# Reading a minibinder's interface with UPF0102 protein A2083_08555

The binder covers a surface made of an exposed strand edge, a helical face mixing charged and hydrophobic side chains, and nearby loops. This surface belongs to UPF0102 protein A2083_08555, from unclassified Gemmatimonadota, and the 63-residue binder meets it with a strand and two helices.

Target sequence: MLKSDPSTWTDPRHRAGVAAERLAAELLRREGYEVLEHRYRFHRHDVDLVARRGATVVFVEVKVRTGTAYGGAAQAITPRKRLELTRAASAWLQRHGRPEDGARFDVIAVDADRVEWLQSAFRPGWR

Starting binder: QKKKVFRFKNPKELLKELEAAILRELEEAVKKGKASPEEKKKKYESFVEDAKSLFKKLEKKFQ

Computed backbone of the complex, before any changes:
């Protein structure tokens, strides 16, 4: 929701999301990925992180889990979000990708005692 | 699908890892001339506040 006072834009929940994204980026780096983008924007769509290892480019959605959700059900990415990520990824690859680059879509969920990284959380709908 | 899990003993350990990551990024930026030492200090302070917000959101009742 838009707010008229810039001082109210410093929402604690926004800060928590940014921190979670930085932690996820560090974990990606420890796993051998180069983090290429933090909050890549394409039109009105954001990709939390873009990373690469070899010929694999990974588009990452980062979530902070604070609820009672269990068993990974809260990790589901809606069809709308999948489409948005896919469109942003296609745009990124068109501008910055290499001919040999493949795409992968991951989810990283940050919890109090663990970070869960689900690789290939969904398959893109292109082709 | 493949799932990796990174476990931390508690939210304070997670905060420590995040702080280390922030410092590493800032040191590299200064080394590459992309940030002055003063800009590094200001960014570090902002990142610490971000980390505190994450800690509070993830913190379960340990009191």
């Amino acid at each position: 929701m838009l707010k008229s006072d810039p001082s109210t834009w410093t929402d604690p929940r926004h800060r928590a999301g940014v921190a979670a994204e930085r932690l996820a980026a560090e974990l990606l780096r420890r796993e051998g990925y180069e983090v290429l983008e933090h909050r890549y924007r394409f039109h009105r769509h954001d990709v939390d992180l873009v990373a690469r290892r070899g010929a694999t480019v990974v588009f990452v959605e980062v979530k902070v889990r604070t609820g009672t959700a269990y068993g990974g059900a809260a990790q589901a990415i809606t069809p709308r979000k999948r489409l948005e990520l896919t469109r942003a990824a296609s745009a990124w690859l068109q501008r910055h990708g290499r001919p040999e680059d493949g795409a992968r879509f991951d989810v990283i969920a940050v919890d109090a005692d663990r970070v869960e990284w689900l690789q290939s959380a969904f398959r893109p709908g292109w082709r | 699908q493949k799932k990796k899990v990174f476990r931390f003993k508690n939210p304070k350990e997670l905060l420590k890892e995040l702080e280390a990551a922030i410092l590493r990024e800032l040191e590299e930026a200064v080394k590459k001339g992309k940030a002055s030492p003063e800009e590094k200090k200001k960014k570090y302070e902002s990142f610490v506040e971000d980390a505190k917000s994450l800690f509070k959101k993830l913190e379960k009742k340990f009191q």

Every structure and outcome here is computed, not measured in a laboratory. Each mutant is built from and compared with the incumbent, the best design so far. Substituted residues are the binder's, and their contact partners are the target's.

## 1. F6->A and F8->Q

Strand residue F6 lies against target L27, E31, V115 and W117, and loop residue F8 against D113 and R114. How do F6->A and F8->Q affect predicted binding strength?

It decreases sharply. The mutant cannot be placed reliably, perhaps because both rings anchor the strand.

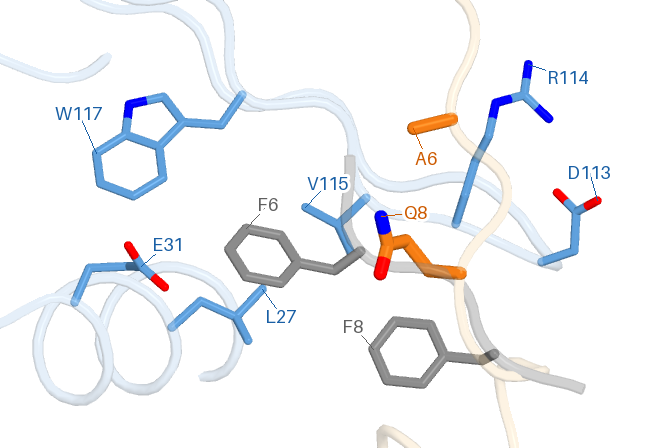
F6->A and F8->Q overlaid on the earlier pose near L27, R114 and W117, with old side chains gray, new ones orange and target residues blue. Only one of the repeated predictions is pictured each time, with dashes for its possible hydrogen bonds; the text follows the consensus of the predictions, so the two can differ.

## 2. S53->Y and L54->V

In the second helix, S53 touches target R15 and A16, while L54 touches A16, A19 and V64. Is the S53->Y, L54->V mutant predicted to bind more strongly?

No, it appears to bind more weakly. Its pose is uncertain, but tyrosine may crowd the target helix, or valine may fall short of it.

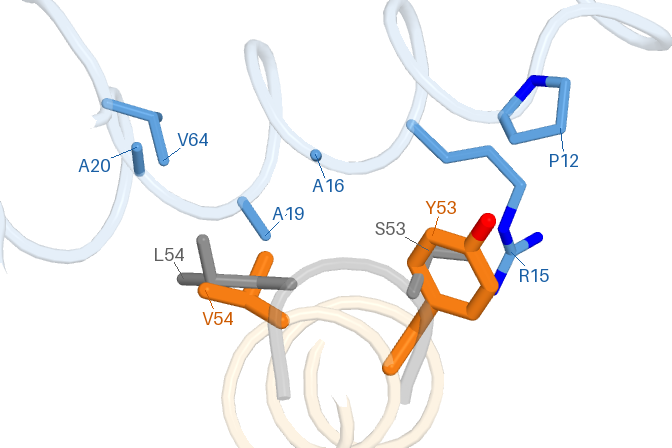
S53->Y and L54->V near target R15, A16, A19 and V64.

## 3. K4->T and K57->S

Strand residue K4 forms a salt bridge with target E31 and pairs backbones with W117. In the second helix, K57 touches A16, V64 and T66. Do K4->T and K57->S compromise predicted recognition?

Yes. T4 keeps the backbone pairing but loses E31, and S57 only grazes its partners. Both seem too short.

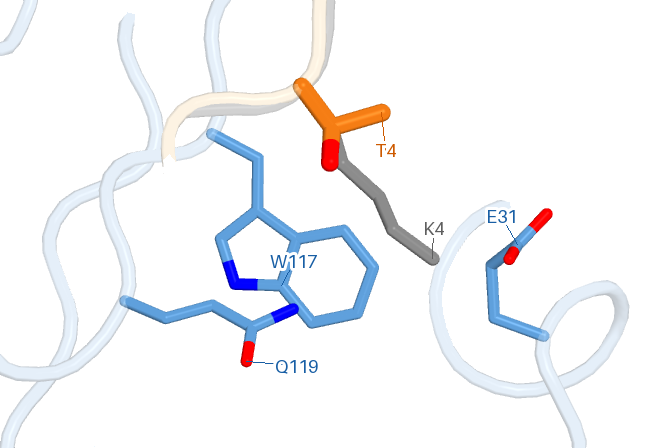
K4->T near target E31 and W117.

## 4. K4->M and F8->L

K4 reaches target E31, and F8 rests on D113 and R114. What is expected with K4->M and F8->L?

Binding probably deteriorates. No dependable pose emerges, and hydrophobic bulk may be a poor replacement for the charge or the ring.

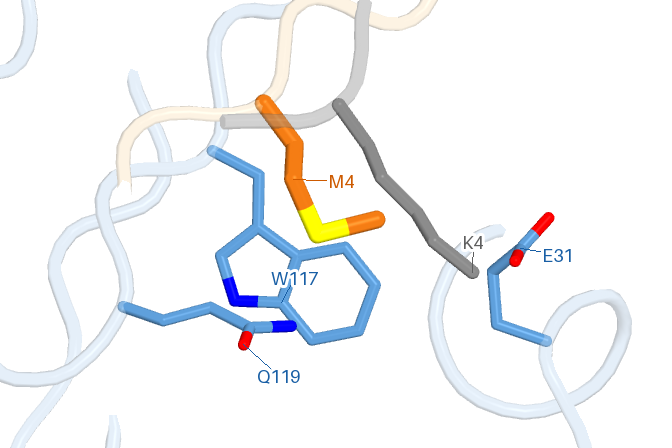
K4->M near target E31 and W117.

## 5. E17->K and L58->E

E17, in the first helix, forms a salt bridge with target R30. L58, in the second, touches D111 and A112. Do E17->K and L58->E weaken or strengthen the modelled association?

They weaken it greatly. The placement is unresolved, but each puts a charge where a like charge could repel it.

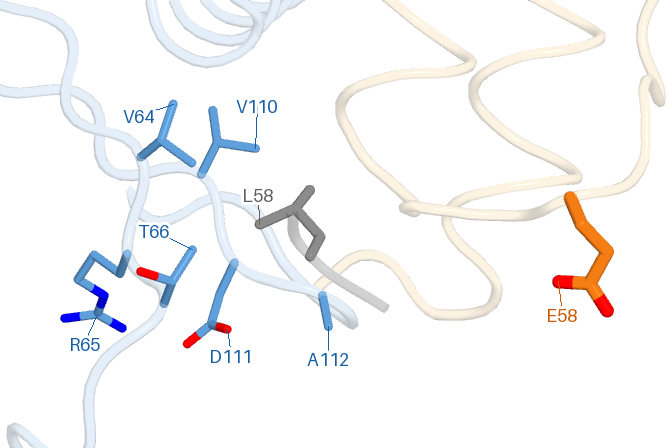
L58->E overlaid on the earlier pose near target D111 and A112.

## 6. R7->D and D50->Y

Strand residue R7 sits near the like-charged target R114. D50, in the second helix, touches A19 and forms a salt bridge with R15. What happens to predicted affinity with R7->D and D50->Y?

It falls steeply, with no trustworthy pose. Any relief from repulsion may be outweighed by losing the bridge to R15.

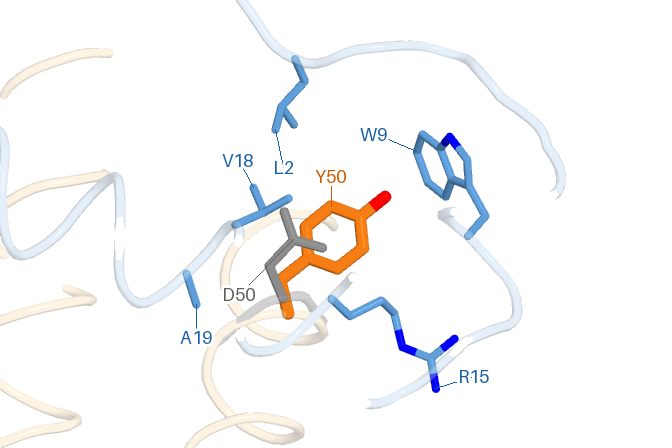
D50->Y near target R15 and A19.

## 7. K2->R and F8->M

Strand residue K2 pairs backbones with target Q119, as F8 does with D113. What is the computed impact of K2->R and F8->M?

Binding strength decreases, and the pose is unclear. Since arginine keeps the charge, the lost ring is the likelier suspect.

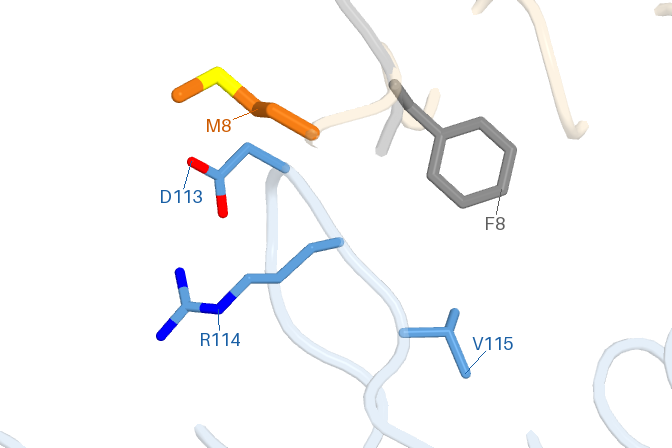
F8->M overlaid on the earlier pose near target D113 and R114.

## 8. F6->K and E25->P

F6 covers target L27, V115 and W117, while E25, in the first helix, forms a salt bridge with R29. Is the F6->K, E25->P mutant predicted to bind more strongly?

No, it appears weaker and has no settled placement. Lysine probably suits the hydrophobic patch poorly, and proline can disrupt a helix.

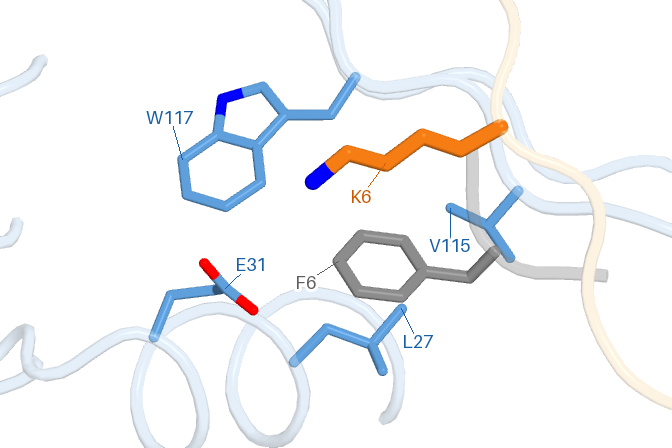
F6->K overlaid on the earlier pose near target L27, V115 and W117.

## 9. K4->R and E17->R

K4 and E17 form salt bridges with target E31 and R30, respectively. Do K4->R and E17->R compromise predicted recognition?

Yes. The pose is doubtful, but R17 may repel R30, and arginine may fit position 4 less well than lysine.

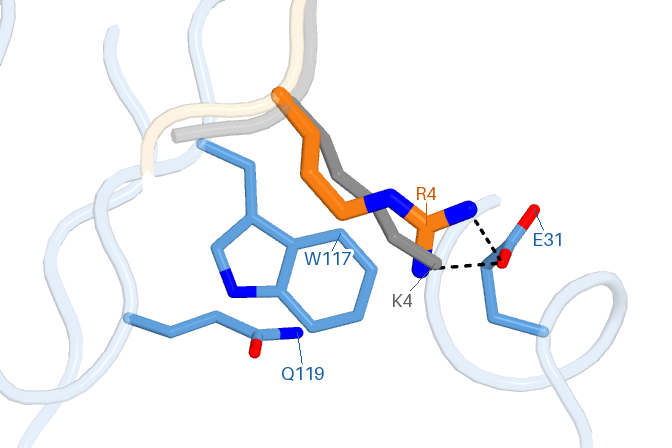
K4->R near target E31 and W117.

## 10. F8->Y and L18->T

F8 contacts target D113 and R114, and L18, in the first helix, contacts R22 and L23. What is expected with F8->Y and L18->T?

Binding probably improves greatly, and this mutant becomes the incumbent. T18 adds contact with E26. Y8 lies against L27, V115 and W117 and pairs backbones with V115, suggesting that the strand slides in this model. Keeping an aromatic ring may help, but neither substitution can be credited alone.

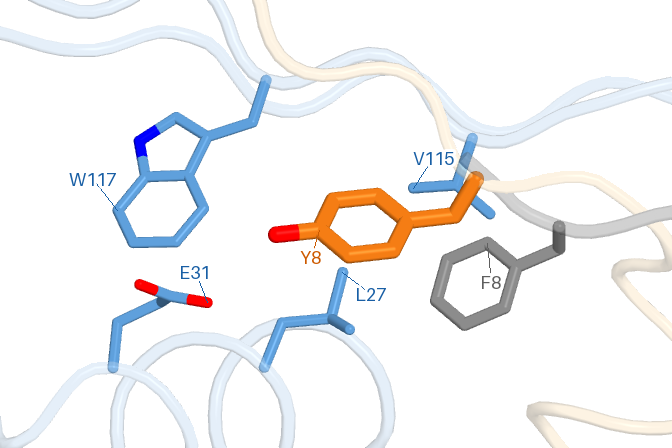
F8->Y near target L27, V115 and W117, with the old binder overlaid on the new pose.

## 11. K3->L and K61->N

Strand residue K3 now touches target L118, while K61, in the second helix, has no consistent partner. Do K3->L and K61->N weaken or strengthen the modelled association?

They do neither, so the incumbent stays. L3 still touches L118, and N61 meets T66 and hydrogen-bonds to the backbone of R65 and G67. These added contacts bring no evident gain.

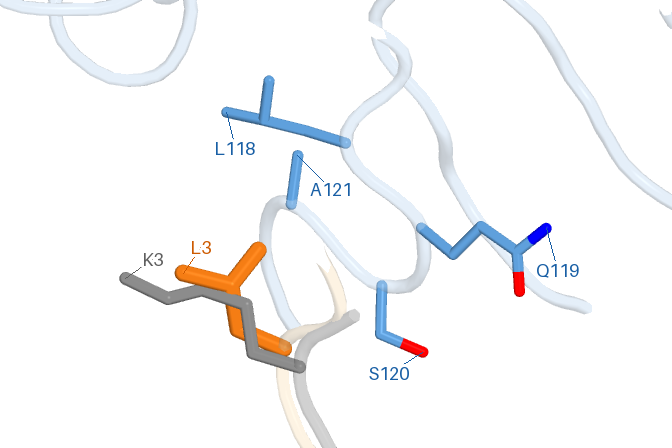
K3->L near target L118.

## 12. F47->Y and S53->I

In the second helix, F47 touches target A19 and R22, and S53 touches P12, R15 and A16. What happens to predicted affinity with F47->Y and S53->I?

It rises, giving a new incumbent. Y47 retains only R22, while I53 keeps serine's partners. Binder F62 gains contact with D113, though binder S46 loses a hydrogen bond to R15. Isoleucine may fill this spot better than serine without tyrosine's bulk, but Y47 could also contribute.

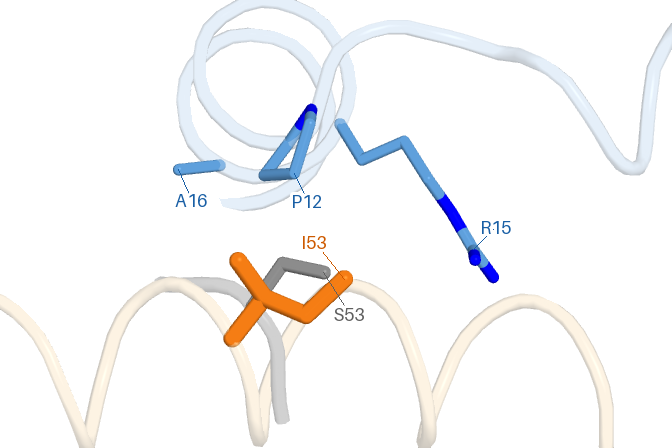
S53->I near target P12, R15 and A16.

## 13. D50->N and L54->N

D50 bridges to target R15, and L54 nestles against A16, A19, A20 and V64. How do D50->N and L54->N affect predicted binding strength?

It decreases sharply. N50 has no lasting contact, N54 only brushes A16 and T66, and binder I53 loses R15. The helix seems to need its charge, its hydrophobic anchor or both.

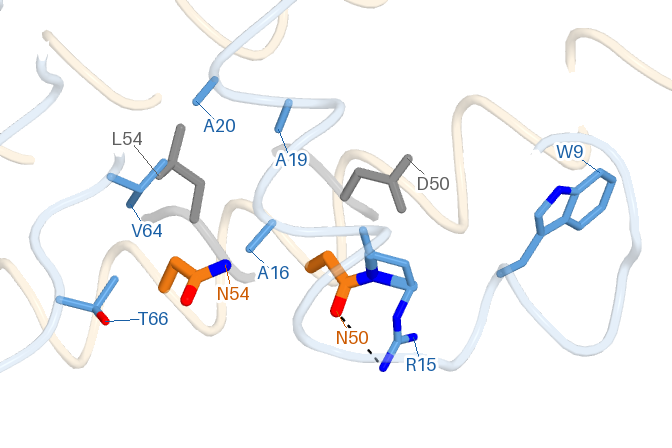
D50->N and L54->N near target R15, A16, A19 and V64.

## 14. E25->Q and D50->P

E25 now forms a salt bridge with target R22, as D50 does with R15. Is the E25->Q, D50->P mutant predicted to bind more strongly?

No, it appears weaker. Q25 hydrogen-bonds to R22 and P50 touches R15, but both bridges vanish. Binder L54 also loses A19 and A20, hinting that proline disturbs the helix.

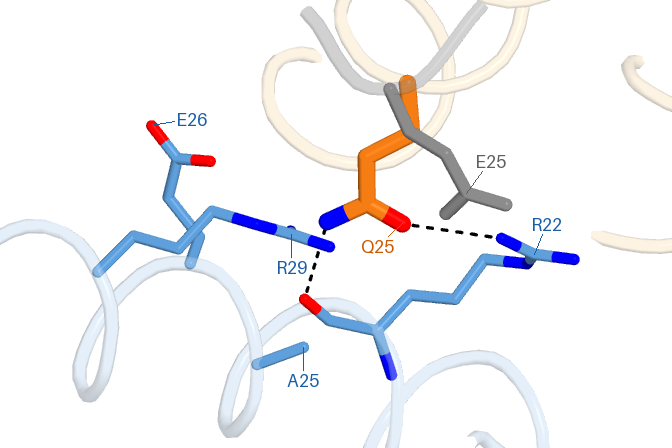
E25->Q near target R22.

## 15. K4->R and L58->I

K4 bridges to target E31 and leans on W117, while L58 touches D111 and A112. Do K4->R and L58->I compromise predicted recognition?

Yes, severely. R4 keeps the bridge and backbone pairing but no longer leans on W117. I58 retains its partners, while binder V5, T18 and F62 lose contacts. Side-chain shape may matter, though these differences hardly explain so large a drop.

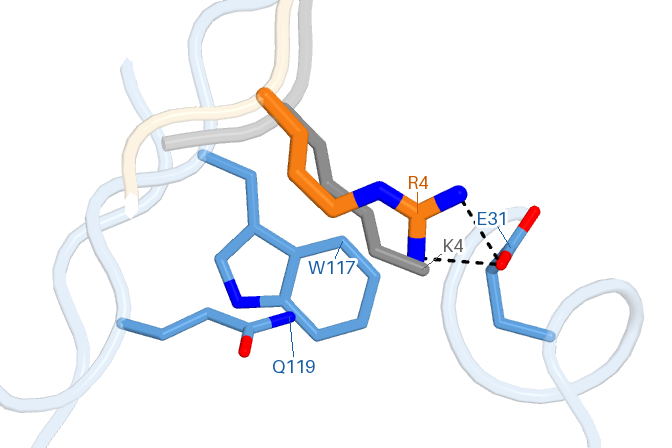
K4->R near target E31 and W117.

## 16. K4->Y and E49->D

K4 engages target E31 and W117, while E49, in the second helix, only skims R15. What is expected with K4->Y and E49->D?

Binding probably deteriorates. D49 remains marginal. Y4 keeps the backbone pairing and touches Q119 but gives up the E31 bridge, a plausible cause.

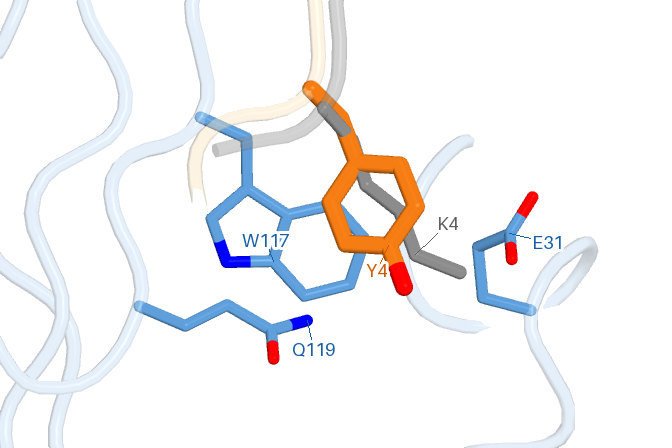
K4->Y near target E31, W117 and Q119.

## 17. R7->S and L14->N

R7 lies near target R114, and L14, in the first helix, rests on L23 and V110. Do R7->S and L14->N weaken or strengthen the modelled association?

They weaken it greatly, leaving the pose undetermined. Polar asparagine probably suits these hydrophobic partners poorly, though losing R7 may also matter.

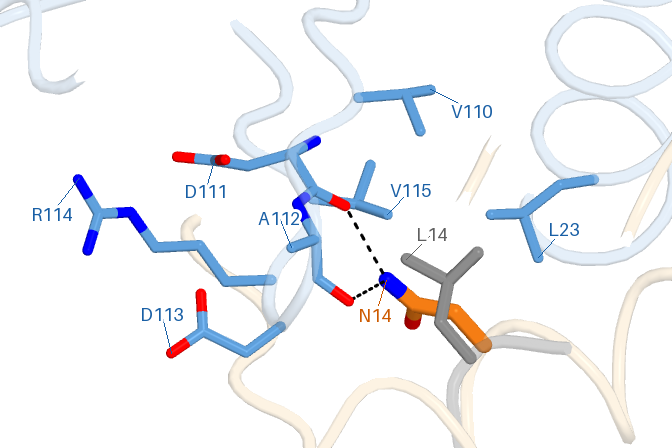
L14->N near target L23 and V110.

## 18. R7->W and F62->I

R7 neighbours target R114, and F62, in the second helix, touches A112 and D113. What happens to predicted affinity with R7->W and F62->I?

It falls steeply. W7 contacts R114 and E116, but I62 has no stable partner. The lost ring may be responsible, although every mutant replacing R7 fares much worse.

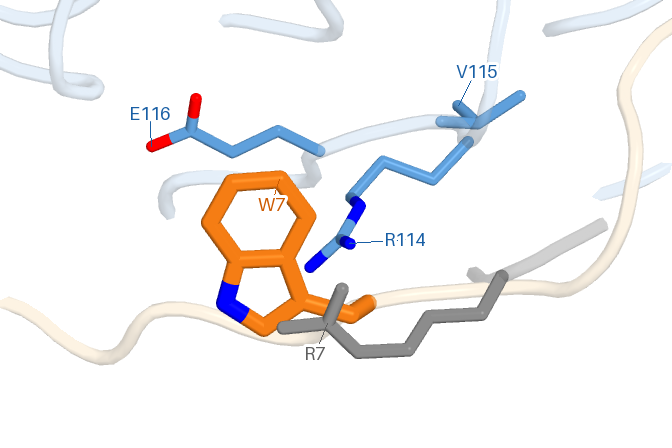
R7->W near target R114 and E116, with the old binder overlaid on the new pose.

## What this target wants

The best design is mutant 12, carrying F8->Y, L18->T, F47->Y and S53->I. It is predicted to bind far better than the starting binder.

Final binder: QKKKVFRYKNPKELLKETEAAILRELEEAVKKGKASPEEKKKKYESYVEDAKILFKKLEKKFQ

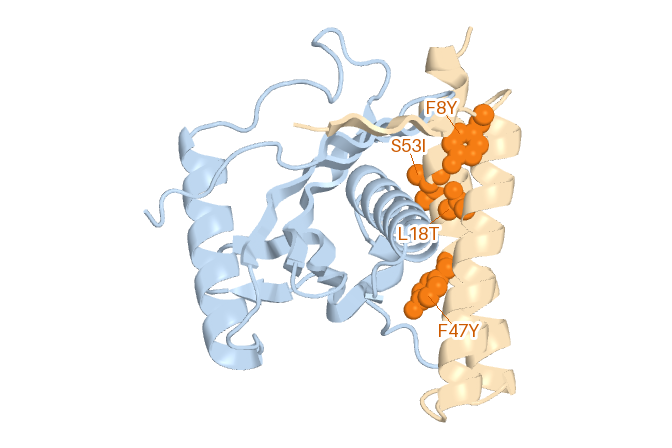
The final complex, with the target pale blue, the binder pale orange and changed side chains as orange spheres.

Its modelled interface is confident. Y8 sits beside target D113 and R114, as F8 originally did, so the strand shift first seen with tyrosine does not persist.

The predictions favor a binder strand paired along the target's edge, with lysine at position 4 for E31, phenylalanine at 6 for L27, V115 and W117, and an aromatic ring at 8. On the helices, they favor hydrophobic L14, I53, L54, L58 and F62, long K57, and acidic E17, E25 and D50 facing target R30, R22 and R15. T18 and Y47 belong to the favored combination, and R7 appears worth keeping despite its like-charged neighbour.

The predictions disfavor helix prolines, broken salt bridges and polar replacements for hydrophobic anchors. Because substitutions always come in pairs, each single-position preference remains an inference.